Designing an antibody Fv against N-acetylglutamate synthase

The target is N-acetylglutamate synthase from Bacteroidota, possibly a single domain of it: MTKINLHNKMFTCLSNSTGGLVDAETVFHYRQEENLVWGTYRGGAIKLGTLLARIENNGKLTMNYQHINSDGDFMTGVCASSIETMPDGKYRLHENWQWTVNDFAEGKSVLEEI

The starting Fv, with heavy chain (HC) and light chain (LC) each numbered sequentially: VH: EVQLQQSGPELVKPGASVKMSCKASGYDFAYYFLHWVKQKPGQGLEWIGYIWPVFGIIKYNEKFKGKATLTSDKSSSTAYMELSSLTSEDSAVYYCARDVDMDYWGQGTLVTVSA VL: DIVMTQSPATLSVTPGDRVSLSCRASQSIGKDVHWYRQKSHESPRLLIKYASTLDSGIPSRFSGSGSGSDFTLSINSVEPEDVGVYYCQNGLYSPYTFGSGTKLEIK

Folding the sequences together gives this model.
Amino acid sequence: MTKINLHNKMFTCLSNSTGGLVDAETVFHYRQEENLVWGTYRGGAIKLGTLLARIENNGKLTMNYQHINSDGDFMTGVCASSIETMPDGKYRLHENWQWTVNDFAEGKSVLEEI
Amino acid sequence: EVQLQQSGPELVKPGASVKMSCKASGYDFAYYFLHWVKQKPGQGLEWIGYIWPVFGIIKYNEKFKGKATLTSDKSSSTAYMELSSLTSEDSAVYYCARDVDMDYWGQGTLVTVSA
Amino acid sequence: DIVMTQSPATLSVTPGDRVSLSCRASQSIGKDVHWYRQKSHESPRLLIKYASTLDSGIPSRFSGSGSGSDFTLSINSVEPEDVGVYYCQNGLYSPYTFGSGTKLEIK
């Protein structure tokens, strides 16, 4: 399998479902040690977010995330991502997500390496 | 190529239960939502619920809580739905469908509840 | 539950006609509307997702528009293979209800 390296990579959001708060103004900063992944994100409606994830044997990324919105509210959720390597070597993340609070809404998003 | 292969038709009696399957191939089964949808003969579509196997998350249409039970087996890439306490109102074709936006559908399982 | 009201119930057309199918949600659902076509004795097929995005492999004669509570699926030039029942679906608020369908048939 292609070795995935997300360490010190930054991402922004290309698209997101209506129920999602992440948008093109949100910047993600990923860190990685072996198959363990963590990071932060902020911008747009997100005051501060954190994520904790792992790269699975099949190359998928599974994640728990949480953030504080610009309104001061906490949100938590889960995400499963497919990692695409684009022709220029940069990554694109194709995400299925679901909130684990409130109405438990679900959606899709696409993130792209800056 | 993505395929969802559903189990064969079922003829069952009122009050019984039936369990049907939806076997996935051509994609990483556990990482995608898998919906179930009911269609009574000559009628429209009704969403039952979904399972997201990687996280063990299940969401039901409240109307089907207690009627339908959704499970999956990640090792066999198979989703299951069990319908309990069957009545004539449960006679329908039941579809499975993949992903948040239901981009791939199984061929359907016909359930006929006959006294 | 969100009610998805489709009109007309049946639409009879001639090949080459431009047609529009209407779907109205009982409350605002943003752009979270999906459209499916079901041919006789077949499973539904996703055509349009999120109000306006064509699914992979769907001909460009299909298009979708709308937001909030009023949505439209358009077929620029109807072909004989477009016969079937078209369903819209609320994709935002559970339960993810479908409309009653519009049957498209050839005169």

All structures and outcomes here are computed predictions, not laboratory measurements.

Trial 1. Problem: LC K31, in CDR-L1, only grazes target T18. What does K to T at position 31 do? Solution: Predicted binding is essentially unchanged, so the starting Fv remains the working design. Threonine also grazes T18, suggesting a peripheral position. Elsewhere, HC Y32 gains a hydrogen bond to target K60 and LC Y50 meets target K108, without evident benefit.

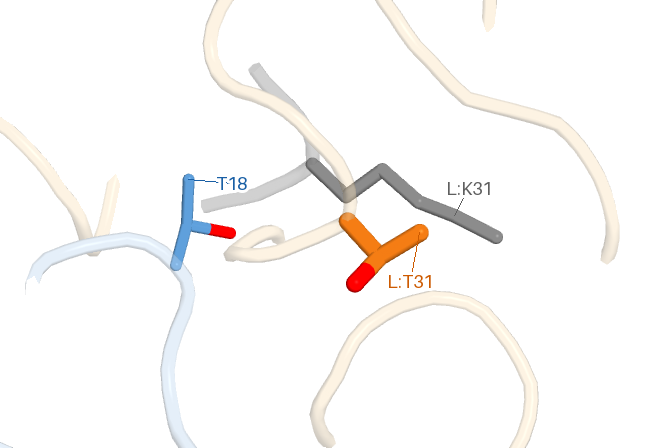
LC K to T at position 31 is shown near target T18, with the old side chain gray, the new one orange and the target blue. Throughout, dashed lines are the polar contacts of just the one model drawn; a bond that most other predictions lack is treated as absent in the text.

Trial 2. Problem: HC F55, in CDR-H2, lies against target strand residues T62, V78 and C79. How does F to V at position 55 fare? Solution: Predicted binding is much weaker, and F55 stays. The complex cannot be modelled reliably, leaving the new contacts unknown. Valine is probably too short to cover the surface beneath the ring.

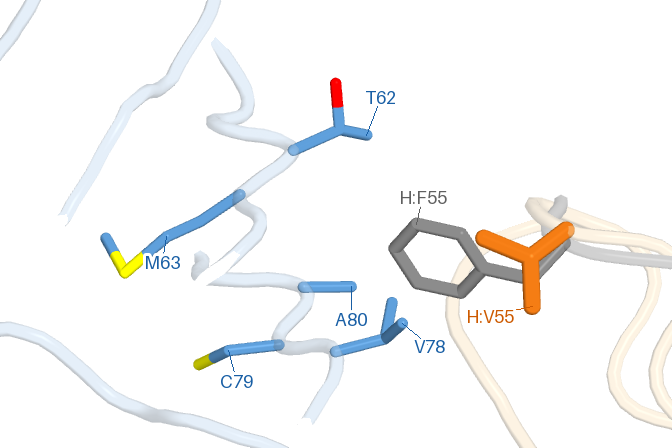
HC F to V at position 55 is shown with target T62, V78 and C79.

Trial 3. Problem: HC V100, in CDR-H3, rests on the target strand at E106, G107 and K108. What follows from V to Y at position 100? Solution: The mutation is predicted to impair binding severely and is dropped. No dependable bound structure emerges. A bulky, rigid ring may not fit so close to the strand.

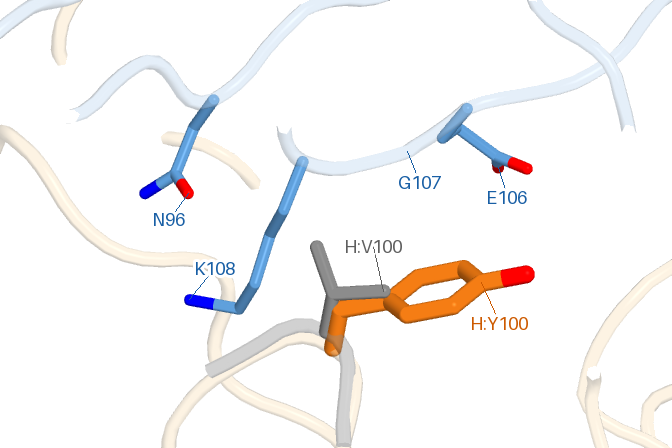
HC V to Y at position 100 is shown with target N96 and E106 to K108.

Trial 4. Problem: With HC V100 still against target E106, G107 and K108, what does V to L at position 100 do? Solution: It is predicted to improve binding, and L100 enters the working design. Leucine touches the same residues, and HC Y32 gains a hydrogen bond to target K60. That bond brought no evident benefit in trial 1, so a closer fit by the longer aliphatic side chain is the likelier cause.

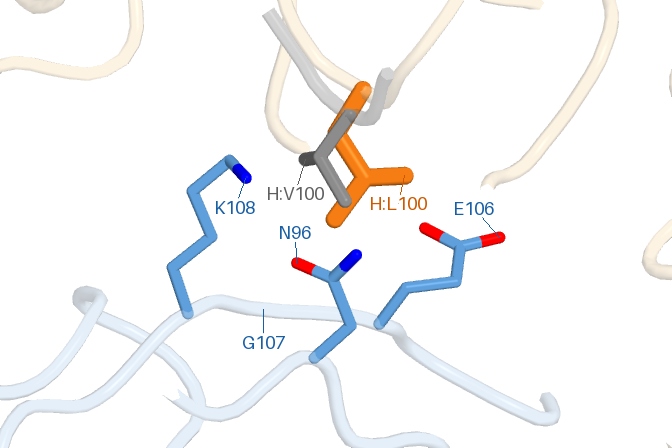
HC V to L at position 100 is shown with target N96 and E106 to K108.

Trial 5. Problem: HC K59, in CDR-H2, forms a salt bridge with target E106 and a hydrogen bond to the backbone of target F104. What happens with K to H at position 59? Solution: Predicted binding is weaker, so K59 is retained. Histidine makes no lasting target contact, and the bond from HC Y32 to target K60 disappears. Shorter and mostly neutral, histidine probably lacks both the reach and the charge to replace lysine.

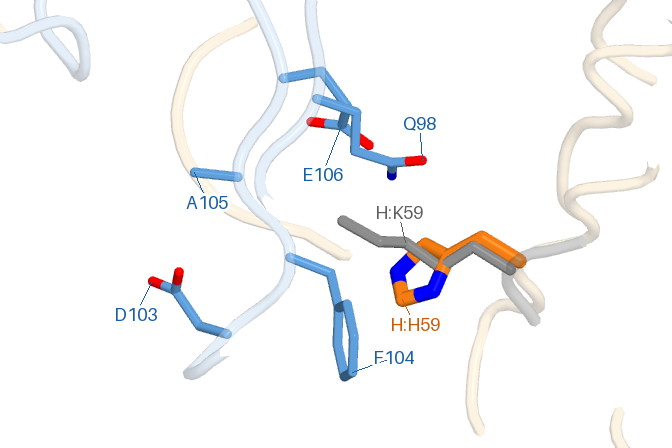
HC K to H at position 59 is shown with target F104 and E106.

Trial 6. Problem: LC K31 still brushes target T18. With HC L100 in place, how does K to T at LC position 31 fare? Solution: Predicted binding stays about level, and the mutation is not kept. Threonine has no persistent target contact, suggesting that the glancing touch contributes little.

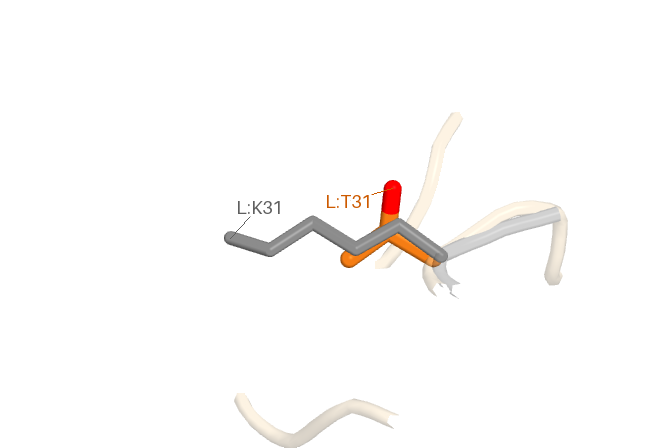
LC K to T at position 31 is shown with no target residue near enough to draw.

Trial 7. Problem: HC L100 covers target E106, G107 and K108. What is the effect of L to H at position 100? Solution: Predicted binding is far weaker, and leucine stays. Histidine touches E106 and K108 but not G107, while HC F33 loses its packing against target N96 and HC D99 its hydrogen bond to that residue. Like tyrosine, this polar ring probably fits the strand poorly, and it may displace its neighbours.

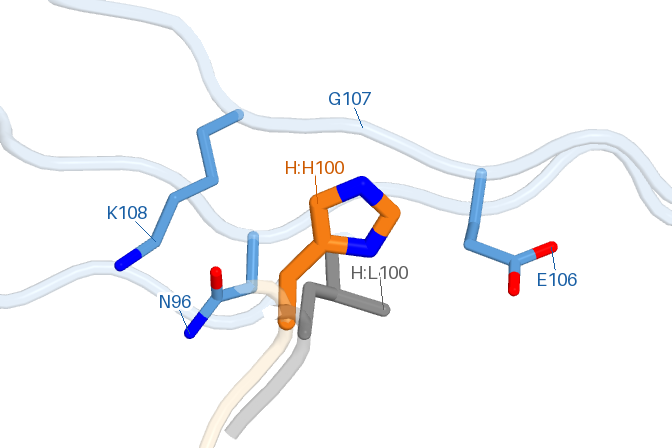
HC L to H at position 100 is shown with target N96 and E106 to K108.

Trial 8. Problem: LC Y96, in CDR-L3, lies against target E106 and hydrogen-bonds to it. What does Y to K at position 96 do? Solution: Predicted binding is stronger, and LC K96 joins HC L100 in the working design. Lysine forms a salt bridge with E106, which already pairs with HC K59. The carboxylate probably favors another positive partner over a neutral hydroxyl.

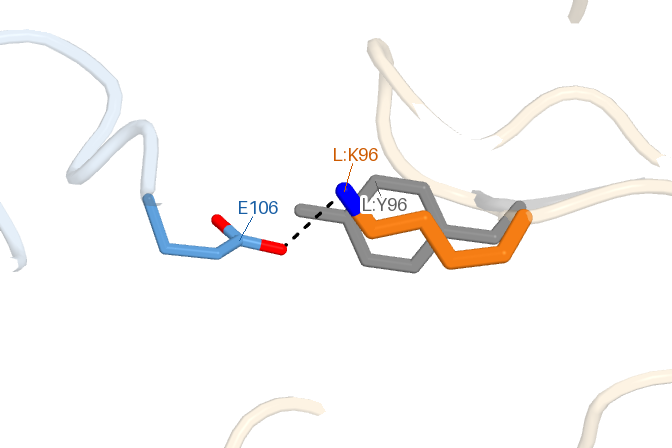
LC Y to K at position 96 is shown with target E106.

Trial 9. Problem: LC D32, in CDR-L1, hydrogen-bonds to T18 in a target loop. How does D to E at position 32 fare? Solution: There is little change in predicted binding, so D32 remains. Glutamate keeps the bond, adds another to the T18 backbone and rests against that residue, but LC Y50 loses contact with target K108. The cost of ordering a longer side chain may offset the gains.

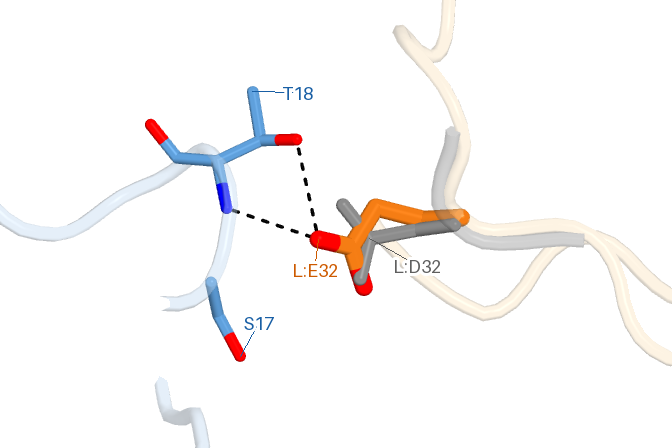
LC D to E at position 32 is shown with target S17 and T18.

Trial 10. Problem: LC K31 remains in marginal contact with target T18. Now that LC K96 is present, what does K to T at position 31 do? Solution: Predicted binding is again about the same, and the working design keeps K31. Threonine just skims T18, consistent with a minor role in every background tried.

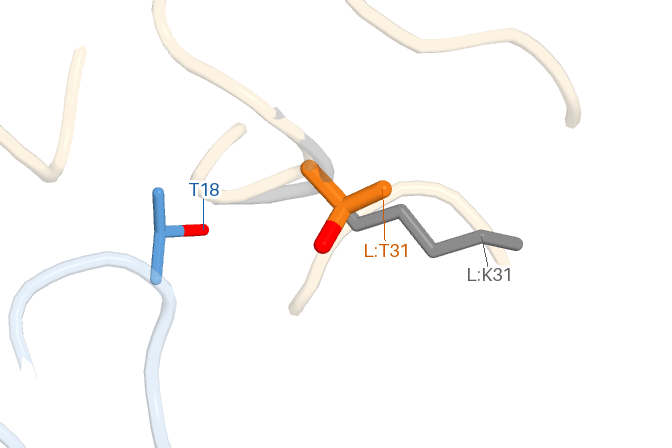
LC K to T at position 31 is shown with target T18.

Trial 11. Problem: LC Y50, in CDR-L2, leans on target K108. What follows from Y to T at position 50? Solution: Predicted binding hardly moves, and tyrosine is retained. Threonine makes no stable target contact, so the ring's contact with K108 appears dispensable.

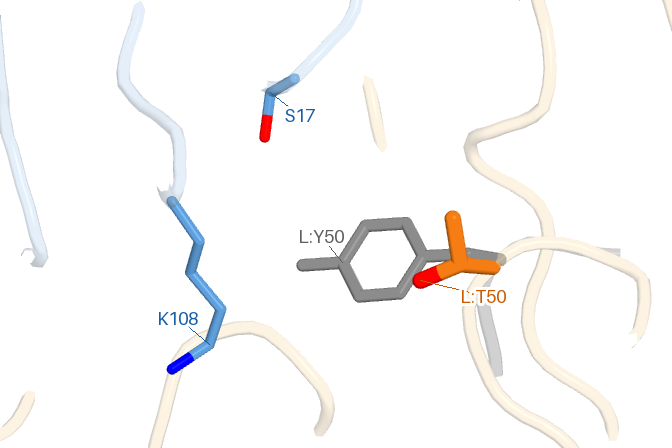
LC Y to T at position 50 is shown with target S17 and K108.

Trial 12. Problem: LC S94, in CDR-L3, has no consistent target contact. What happens with S to D at position 94? Solution: The mutation is predicted to leave binding much as it is, and is not adopted. Aspartate puts a negative charge near target E106, while HC K59 gains packing against target F104. The nearby binder lysines may soften the expected repulsion.

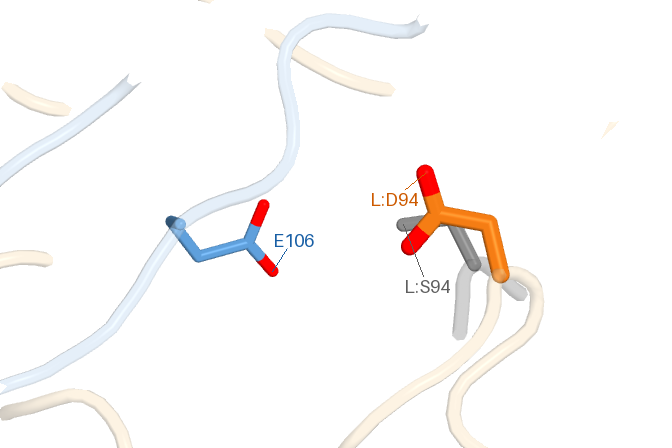
LC S to D at position 94 is shown with target E106.

Trial 13. Problem: LC D32 holds its hydrogen bond to target T18. What does D to Y at position 32 do? Solution: It is predicted to impair binding, so aspartate stays. Tyrosine lies against target S17 and T18 and hydrogen-bonds to the T18 side chain and backbone. However, LC L92 loses contact with T18, and LC Y50 with target K108. Since glutamate is tolerated, the ring's bulk or the lost negative charge may be responsible.

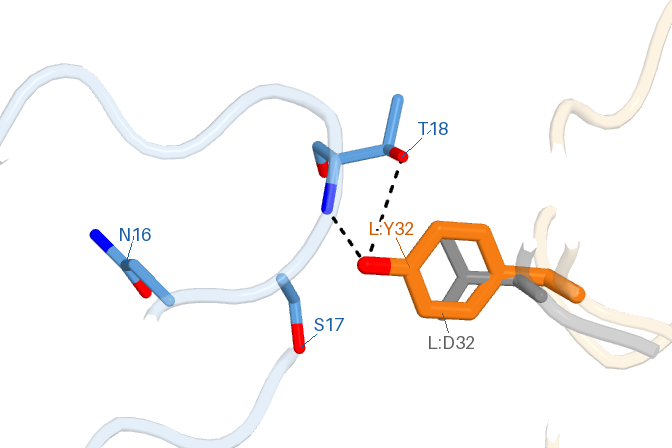
LC D to Y at position 32 is shown with target N16, S17 and T18.

Trial 14. Problem: LC L92, in CDR-L3, sits against target T18. How does L to Y at position 92 fare? Solution: Predicted binding is comparable, and L92 remains. Tyrosine touches both T18 and target G19. The contacts do not explain why this wider coverage brings no gain.

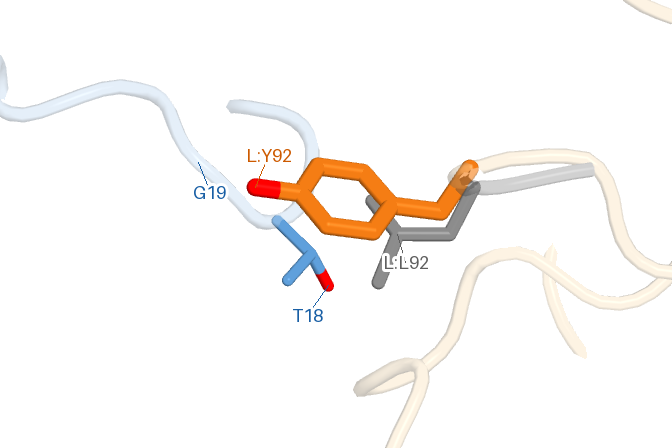
LC L to Y at position 92 is shown with target T18 and G19.

Trial 15. Problem: HC F33, in CDR-H1, presses against target N96 and E106. What is the effect of F to P at position 33? Solution: The mutation is predicted to impair binding greatly and is discarded. Proline scarcely reaches N96, and HC W52 loses contact with target V78 and Q98. New contacts from HC F55 to target A80, HC L100 to target N96 and the LC K31 backbone to target T18 do not compensate. Removing the ring probably leaves a gap, and proline may also distort the backbone.

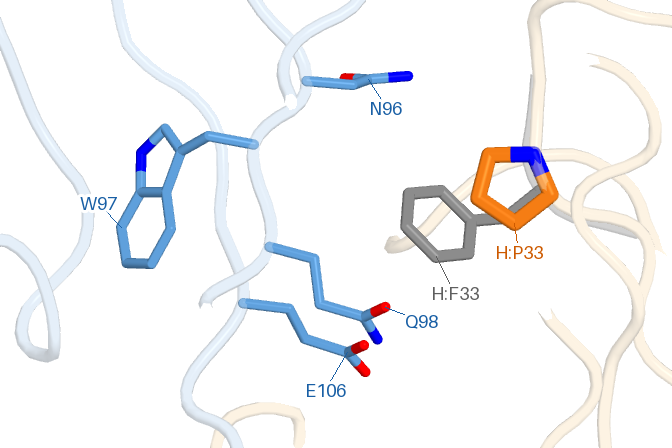
HC F to P at position 33 is shown with target N96, W97, Q98 and E106.

The best design carries V to L at HC position 100 and Y to K at LC position 96, and its predicted binding is much stronger than that of the starting Fv.

Final sequence: VH: EVQLQQSGPELVKPGASVKMSCKASGYDFAYYFLHWVKQKPGQGLEWIGYIWPVFGIIKYNEKFKGKATLTSDKSSSTAYMELSSLTSEDSAVYYCARDLDMDYWGQGTLVTVSA VL: DIVMTQSPATLSVTPGDRVSLSCRASQSIGKDVHWYRQKSHESPRLLIKYASTLDSGIPSRFSGSGSGSDFTLSINSVEPEDVGVYYCQNGLYSPKTFGSGTKLEIK

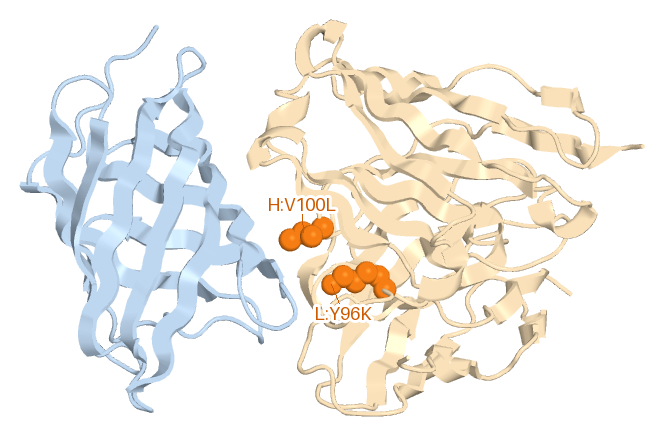
The final complex shows the target in pale blue and the binder in pale orange, with HC L100 and LC K96 as orange spheres.

The predictions favor a binder that covers the target's strands with heavy-chain aromatic rings: HC F33 on N96 and E106, and HC F55 on V78 and C79. HC W52 spans target V78 to A80 and N96 to Q98, although no trial tests it directly. Against target E106 to K108, HC position 100 suits an aliphatic side chain, with leucine preferred to valine.

They also favor positive charge around target E106, supplied by HC K59 and LC K96. Further modelled but untested support comes from HC Y50, which hydrogen-bonds to target Q98 and E106, and from salt bridges linking HC D28 to target K60 and HC D99 to target K108.

LC positions 31, 50, 92 and 94 tolerate the mutations tried without benefiting, and LC position 32 accepts either acidic residue. The predictions argue against tyrosine or histidine at HC position 100, valine at HC position 55, proline at HC position 33, histidine at HC position 59 and tyrosine at LC position 32.